Side-chain swaps in a minibinder against a PPOX class oxidoreductase

The target was a PPOX class F420-dependent oxidoreductase from Sciscionella.

Target sequence: MTESVALPGELRELLATGPLVHLSTVNADGSPQVTVIWIGLDGEELVSGHMTRHRKVRNMERDPRVVLSFTAPRTPGVFLNEYASLRARARVEPSDRAWNLLDDLAKVYMGPDTEFPAPQGPGYIVRYSVERIGGVGPWVAH

Starting minibinder sequence: RRIDEKVLDGFDLDELAELIQILFDDDDDDFEVLRKILKNNDIEELKKPMVKFVDKMYKKEEEER

Backbone model:
Amino acid sequence: MTESVALPGELRELLATGPLVHLSTVNADGSPQVTVIWIGLDGEELVSGHMTRHRKVRNMERDPRVVLSFTAPRTPGVFLNEYASLRARARVEPSDRAWNLLDDLAKVYMGPDTEFPAPQGPGYIVRYSVERIGGVGPWVAH
Amino acid sequence: RRIDEKVLDGFDLDELAELIQILFDDDDDDFEVLRKILKNNDIEELKKPMVKFVDKMYKKEEEER
């Protein structure tokens, strides 16, 4: 049994900058799918929005095991570039607020005047409970 | 519920490319078409197909609900 972990402040700061996130999900045949998503933060959970029930959403409904990976900006003079690798479990929820989440994230990723360019309507919110924080950076525990 | 090309007028080509990755899944034939159009480096060529494919995606989702 794996329990969720608290998100360190340094990881929260990185997430707030709008890093593009590589989401790894498990296909029906057990092979990985990796796609790019926007990610948000809601308390101790990460969140993503999806307007349709794409394969990545169906994958997470069937098998909640995911990895979320993203890089930090390069720091001159450092041998190992910083990145986060998060093992998490996904929970897919149909939601009337999926567009609103994507619209909020559009403002983080593309600027405060941005409106998400898709029809408003119901979709899916995925919540991620982080179980392990890896990678290289101050968010990695001792 | 439907969007038109005007909604896309505020975005540069790099932003539209990112939005396409967010809006579509990697095994979608429509995503592959948009990716090929992106290689032409012409934002106006992209807008009509992008609107068309977003509408198609939403219509299919509504039918499946």

All structures and outcomes here were computed rather than measured, so real binding may differ.

Trial 1 made the swaps F11Y, in the binder's N-terminal loop, and Y58W, in its third helix, and ranked lower than the starting design. Tyr11 gained a hydrogen bond to the backbone of target Glu115 but gave up target Pro117. Trp58 shifted toward target Gly121 and Pro122, losing Met51, Ala118 and a hydrogen bond to the Pro119 backbone. Either enlarged ring may have fitted less well, and the starting design remained the incumbent.

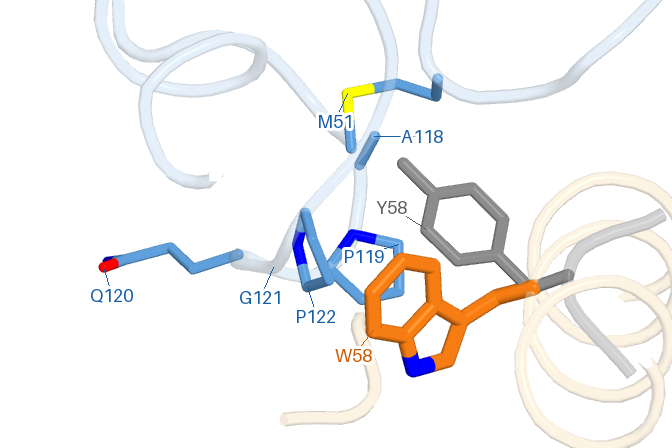
Y58W with the old side chain in gray, the new one in orange, and target residues, including Met51, Pro119 and Pro122, in blue. These views use one predicted model apiece and draw its polar contacts as dashes; the text follows the consensus of the predictions, so the two can differ.

Trial 2 combined E18R in the first helix with D25H in the following loop and was strongly disfavored by the calculation. Binder Glu18 had hydrogen bonded to target Trp38, and binder Asp25 to target Gln33 and the backbone of Arg55 and Lys56. The variant could not be placed reliably on the target. Removing carboxylates that accept hydrogen bonds was a plausible cause, though the swaps could not be judged separately.

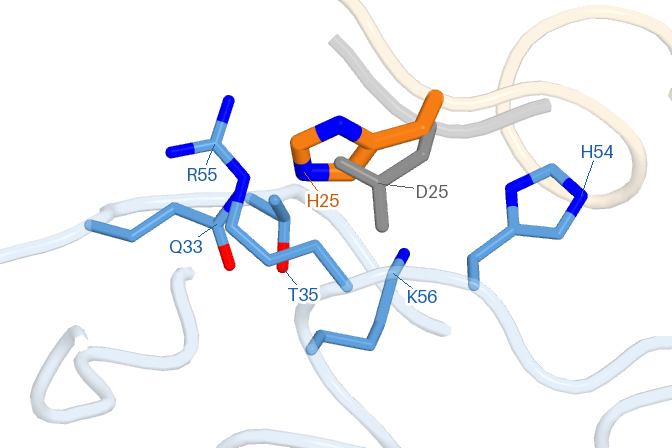
D25H beside target Gln33, Thr35, His54, Arg55 and Lys56.

In trial 3, E15Q in the first helix and the loop swap D25E were together predicted to be beneficial. Gln15 still lay against target Met110 and added a hydrogen bond to its backbone. Glu25 kept the aspartate's hydrogen bonds and, being one carbon longer, also reached target Thr35 and formed a salt bridge with Lys56. Binder Asp26 meanwhile lost its hold on target Gln33 and Thr35. The new polar contacts probably outweighed that loss, and both swaps entered the incumbent.

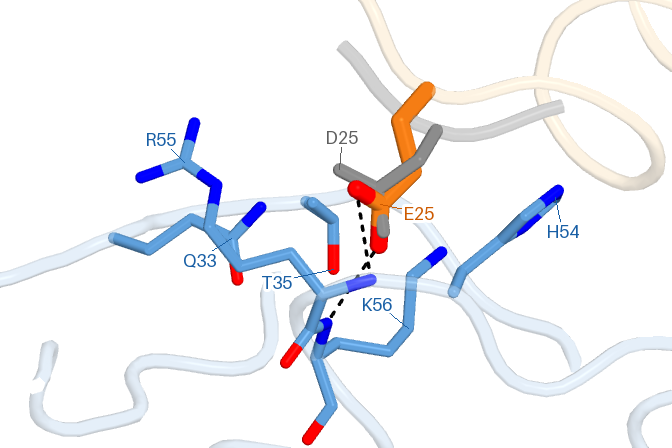
D25E among target Gln33, Thr35, His54, Arg55 and Lys56.

Trial 4 paired F11W with the first-helix swap L19A, and the predicted effect was negative. Trp11 met the same target residues as phenylalanine had: Met110, Thr114 and Pro117. Ala19 retained target Met110 and Pro117 but fell short of Trp38 and Phe116. Poorer coverage of those aromatic rings may have mattered, despite new contacts elsewhere, but so may the bulkier tryptophan. Neither swap was kept.

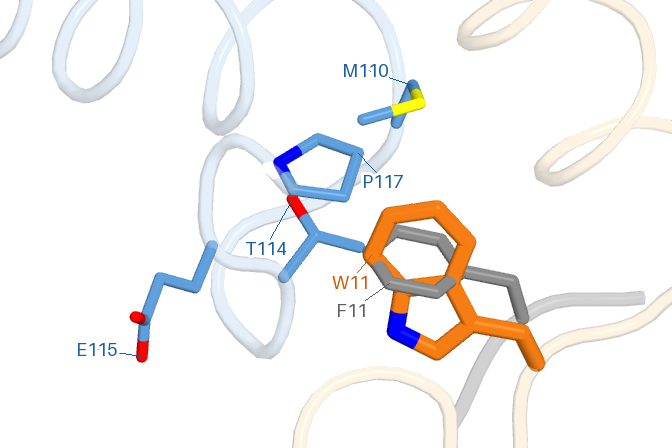
F11W next to target Met110, Thr114, Glu115 and Pro117.

Trial 5, with I3S near the N-terminus and M57P in the third helix, ranked far lower than the incumbent. Binder Ile3 had rested on target Ala118 and Pro119, and binder Met57 on target Thr52, whereas neither replacement held a lasting contact. Binder Val7, Leu19 and Tyr58 also lost contacts along target residues 116 to 118. Serine offers little nonpolar surface and proline tends to disrupt helices, so either could have loosened the interface.

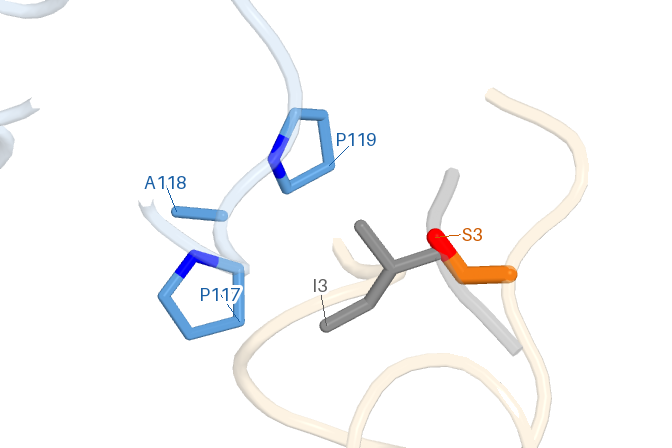
I3S alongside target Pro117, Ala118 and Pro119.

The single swap of trial 6, G10K in the N-terminal loop, was predicted to be neutral. Neither glycine nor lysine engaged the target consistently, which probably explained why a long, charged side chain made so little difference. The incumbent kept Gly10.

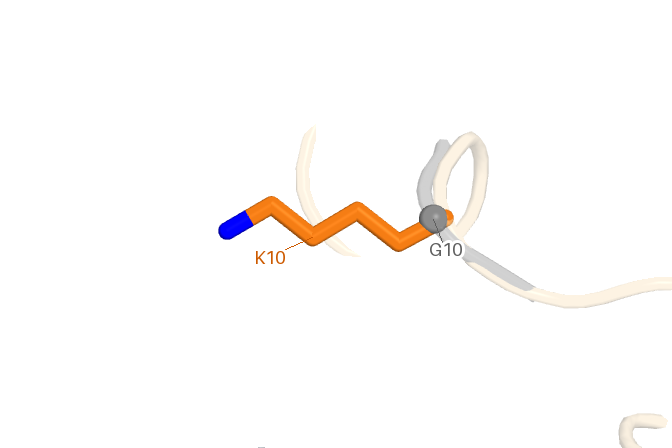
G10K, with no target residue near enough to be drawn.

Trial 7 introduced F11G together with Q21L in the first helix and was predicted to be strongly deleterious. Binder Phe11 had covered target Met110, Thr114 and Pro117, while binder Gln21 only grazed target Val36. No dependable arrangement of the complex emerged. Trading a well-seated ring for flexible glycine seemed the likelier cause, though Q21L was not tested alone.

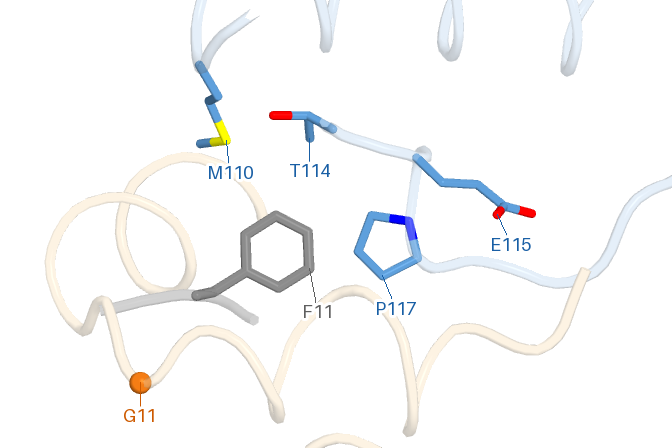
F11G laid onto the earlier design's pose, with target Met110, Thr114, Glu115 and Pro117.

Trial 8 joined R2K, at the start of the N-terminal loop, to F11W, and the calculation disfavored it. Lys2 brushed target Pro119, where arginine had had no regular partner. Trp11 again kept the phenylalanine's partners, but binder Glu18 no longer lay against target Trp38, and binder Leu19 lost target Trp38 and Met110. Both variants with Trp11 had now ranked lower, suggesting without proving that the larger ring disturbed nearby packing.

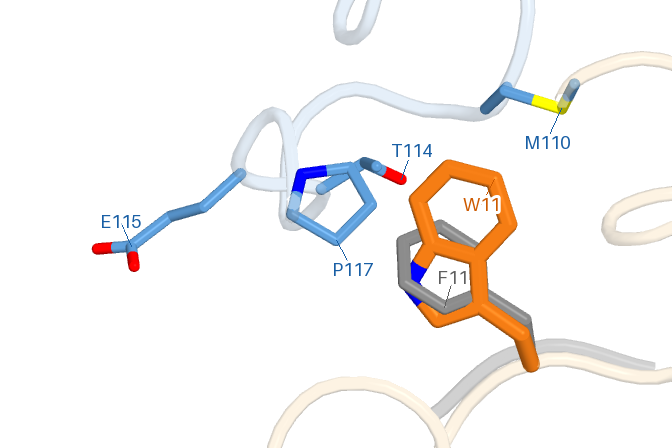
F11W with target Met110, Thr114, Glu115 and Pro117 around it.

For trial 9, R2V plus E18Y, the predicted effect was large and negative. Val2 made only glancing contact with target Pro119. Tyr18 lay against target Leu20, Trp38 and Met110 and also reached Tyr109, but lacked the glutamate's hydrogen bond to Trp38. Binder Leu19 and Ile22 lost target Trp38 and Val36, respectively. Extra aromatic surface was apparently a poor substitute for a carboxylate paired with the indole NH.

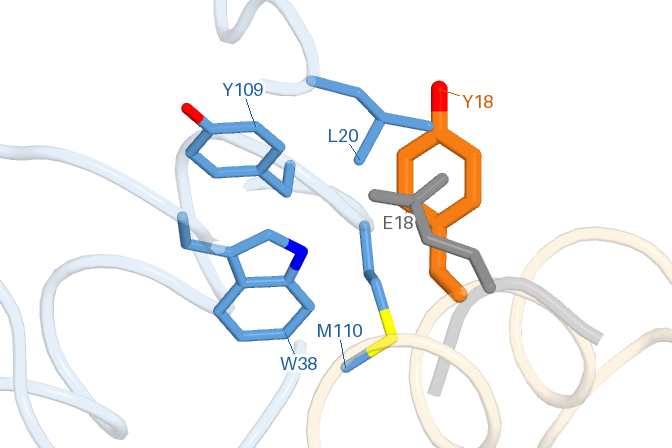
E18Y amid target Leu20, Trp38, Tyr109 and Met110.

Trial 10 made two swaps in the third helix, D55N and E64A, and ranked higher. Binder residue 55 only skimmed target Pro119 in either form, residue 64 stayed clear of the interface, and binder Tyr58 lost target Ala118. The contacts therefore did not explain the gain. Removing negative charge from an acidic binder, or adding helix-friendly alanine, may have helped. Both swaps were carried forward.

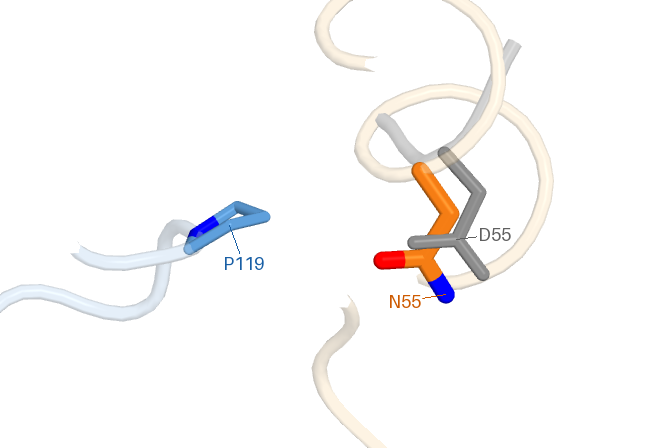
D55N near target Pro119.

In trial 11, R1N at the N-terminus and Y58F were predicted to be harmless, ranking about level with the new incumbent. Asn1 turned the arginine's faint contacts into packing against target Pro119 and a hydrogen bond to the Gln120 backbone. Phe58 retained target Met51 and Pro119 and added Ala118. The tyrosine hydroxyl thus looked dispensable, unless the swaps offset each other. Neither was adopted.

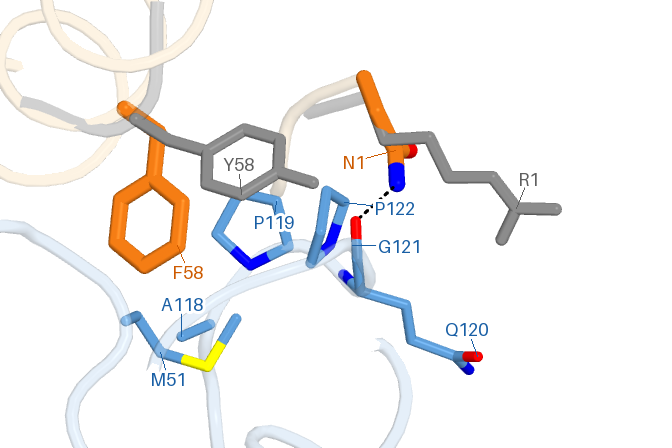
Y58F and R1N with target Met51 and the stretch from Ala118 to Pro122.

Trial 12 tried D27E, in the loop after the first helix, and the ranking was essentially unchanged. Both acids formed a salt bridge with target Arg55, whose flexible side chain could presumably accommodate either length. The incumbent retained Asp27.

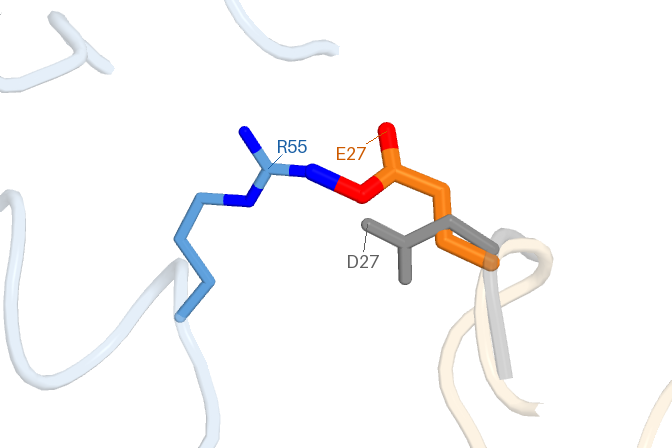
D27E beside target Arg55.

F24I, in the same loop, made up trial 13 and was predicted to be harmful. Both side chains had only marginal contact with target His54, but neighboring binder Glu25 lost its contact with target Thr35. The phenylalanine may have supported the loop's shape in a way that branched isoleucine could not, and it stayed in place.

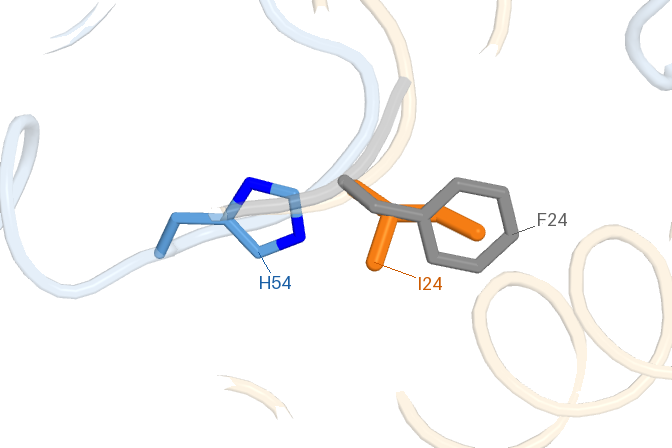
F24I near target His54.

Trial 14 brought in Q15Y and E25T and ranked much lower. Binder Gln15 had hydrogen bonded to the backbone of target Met110, and binder Glu25 had linked target Gln33, Arg55 and Lys56. The variant's placement was too uncertain for new contacts to be read. Short, uncharged threonine could not reproduce the salt bridge, and tyrosine lacks the glutamine's amide, so both swaps were suspect.

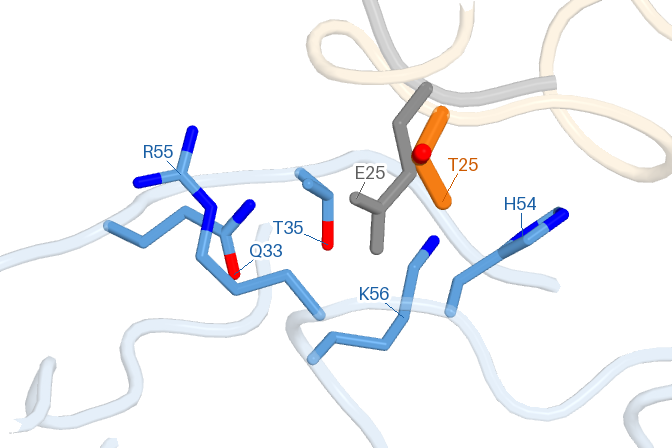
E25T with target Gln33, Thr35, His54, Arg55 and Lys56.

Trial 15 coupled E18L with E61Y in the third helix, a pair predicted to be very harmful. Leu18 touched only target Leu20, giving up Trp38 and Met110. Tyr61 lay along target Thr52, Arg53 and His54 without the glutamate's hydrogen bonds to the Arg53 backbone and Tyr124. Binder Arg65 also lost its bond to the backbone of target Pro122. Nonpolar contact seemed unable to replace these polar links, though each swap's share was unknown.

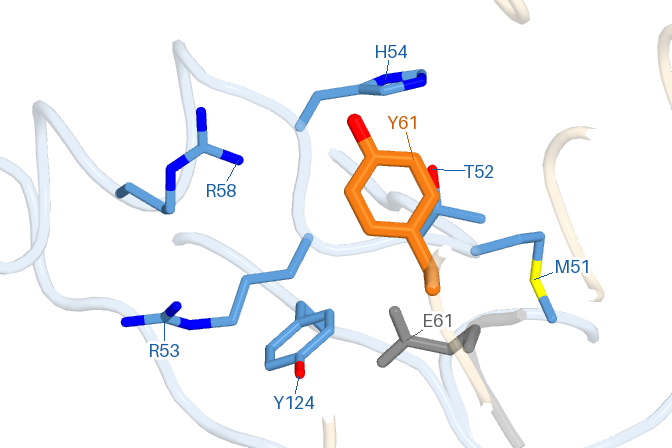
E61Y among target residues including Thr52, Arg53, His54 and Tyr124.

With L8F in the N-terminal loop, trial 16 was predicted to be neutral. Leucine and phenylalanine both rested on target Pro117, and the ring found no further partner. Either hydrophobic side chain seemed adequate, and the incumbent kept Leu8.

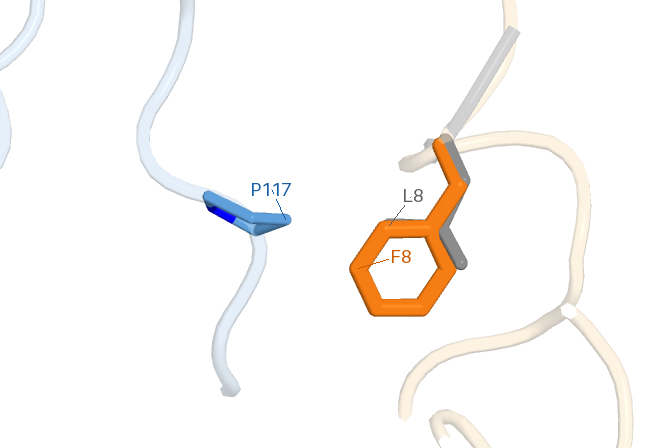
L8F next to target Pro117.

Trial 17 made the swaps Q15L and M57T, which the calculation heavily disfavored. Leu15 stayed on target Met110 but lost the hydrogen bond to its backbone, while Thr57 still met target Thr52. Nearby, binder Glu18 lost target Met110 and binder Leu19 lost target Phe116. The missing amide may have let the first helix shift, and threonine, a weaker helix former than methionine, may have unsettled the third.

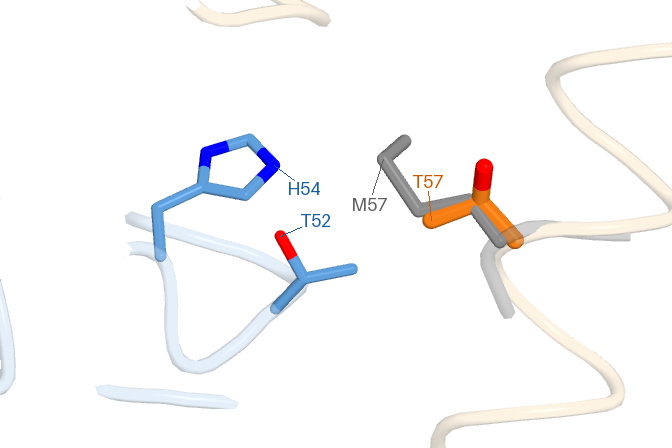
M57T beside target Thr52 and His54.

In trial 18, F11A and Y58Q together ranked far lower. Ala11 no longer held target Met110, Thr114 or Pro117, and Gln58 kept target Pro119 but lost Met51. Binder Glu18 and Leu19 again came away from target Met110 and Phe116, respectively. The result fitted a need for aromatic bulk at one or both positions.

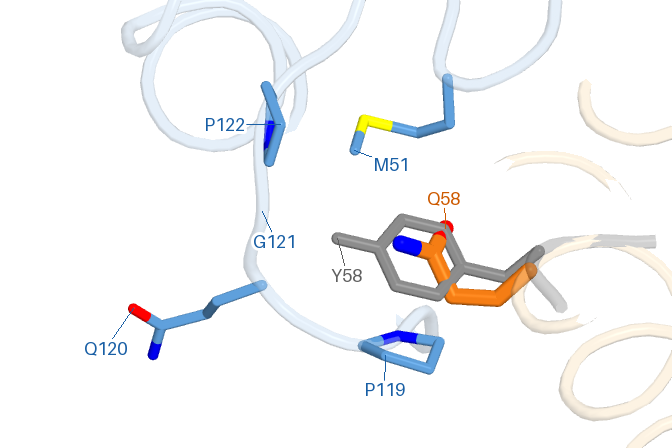
Y58Q with target Met51, Pro119, Gln120, Gly121 and Pro122.

Trial 19 tested V7A in the N-terminal loop and was predicted to be helpful. Alanine still reached target Pro117, while binder Arg1 gained contact with target Gly121 and binder Ile22 with target Phe116. The smaller side chain may have let the binder settle more closely around this target loop. V7A joined the incumbent.

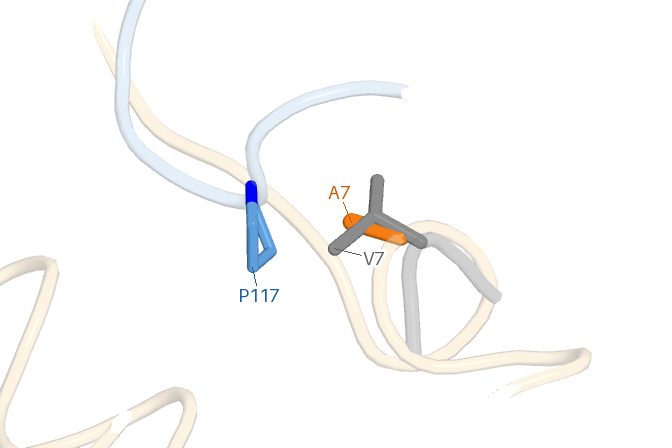
V7A alongside target Pro117.

That incumbent was the best design overall. It carried V7A, E15Q, D25E, D55N and E64A, ranked far higher than the start, and had a confidently predicted interface.

Final sequence: RRIDEKALDGFDLDQLAELIQILFEDDDDDFEVLRKILKNNDIEELKKPMVKFVNKMYKKEEEAR

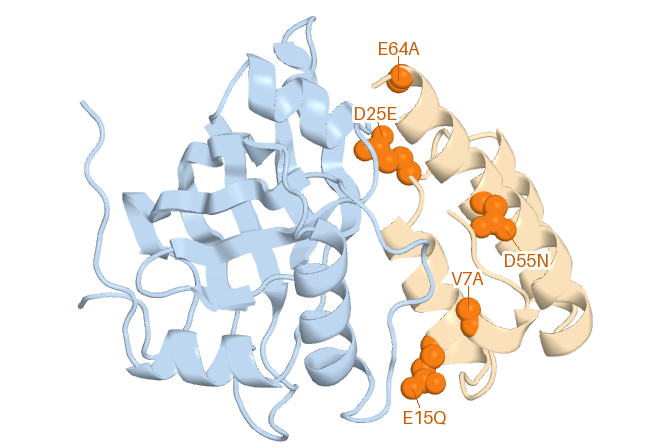
The final complex, with the target in pale blue, the binder in pale orange, and side chains that differ from the start as orange spheres.

The predictions favored a binder that covered target Trp38, Met110 and the loop from Phe116 to Pro119 with well-sized nonpolar side chains. Binder Ile3, Phe11, Leu19, Ile22 and Leu23 supplied much of that surface, with alanine preferred to valine at 7 and either leucine or phenylalanine accepted at 8. Tyrosine or phenylalanine at binder position 58 suited target Met51 and Pro119.

Around that surface, the favored designs had specific polar partners: binder Glu18 for target Trp38, Glu25 for target Gln33 and Lys56, either acid at 27 for target Arg55, and Glu61 for target Tyr124 and the Arg53 backbone. They also kept binder Gln15 against target Met110, although its hydrogen bond was absent from the final model, along with binder Phe24, Asn55 and Ala64, which had little or no direct contact.

The calculation disfavored isoleucine at binder position 24, and variants that shrank or enlarged Phe11, removed the acids at 18, 25 or 61, put leucine or tyrosine at 15, trimmed Ile3 or Leu19, or placed proline or threonine at 57 or tryptophan or glutamine at 58. Apart from F24I, these warnings came from paired swaps and were less certain for any one position.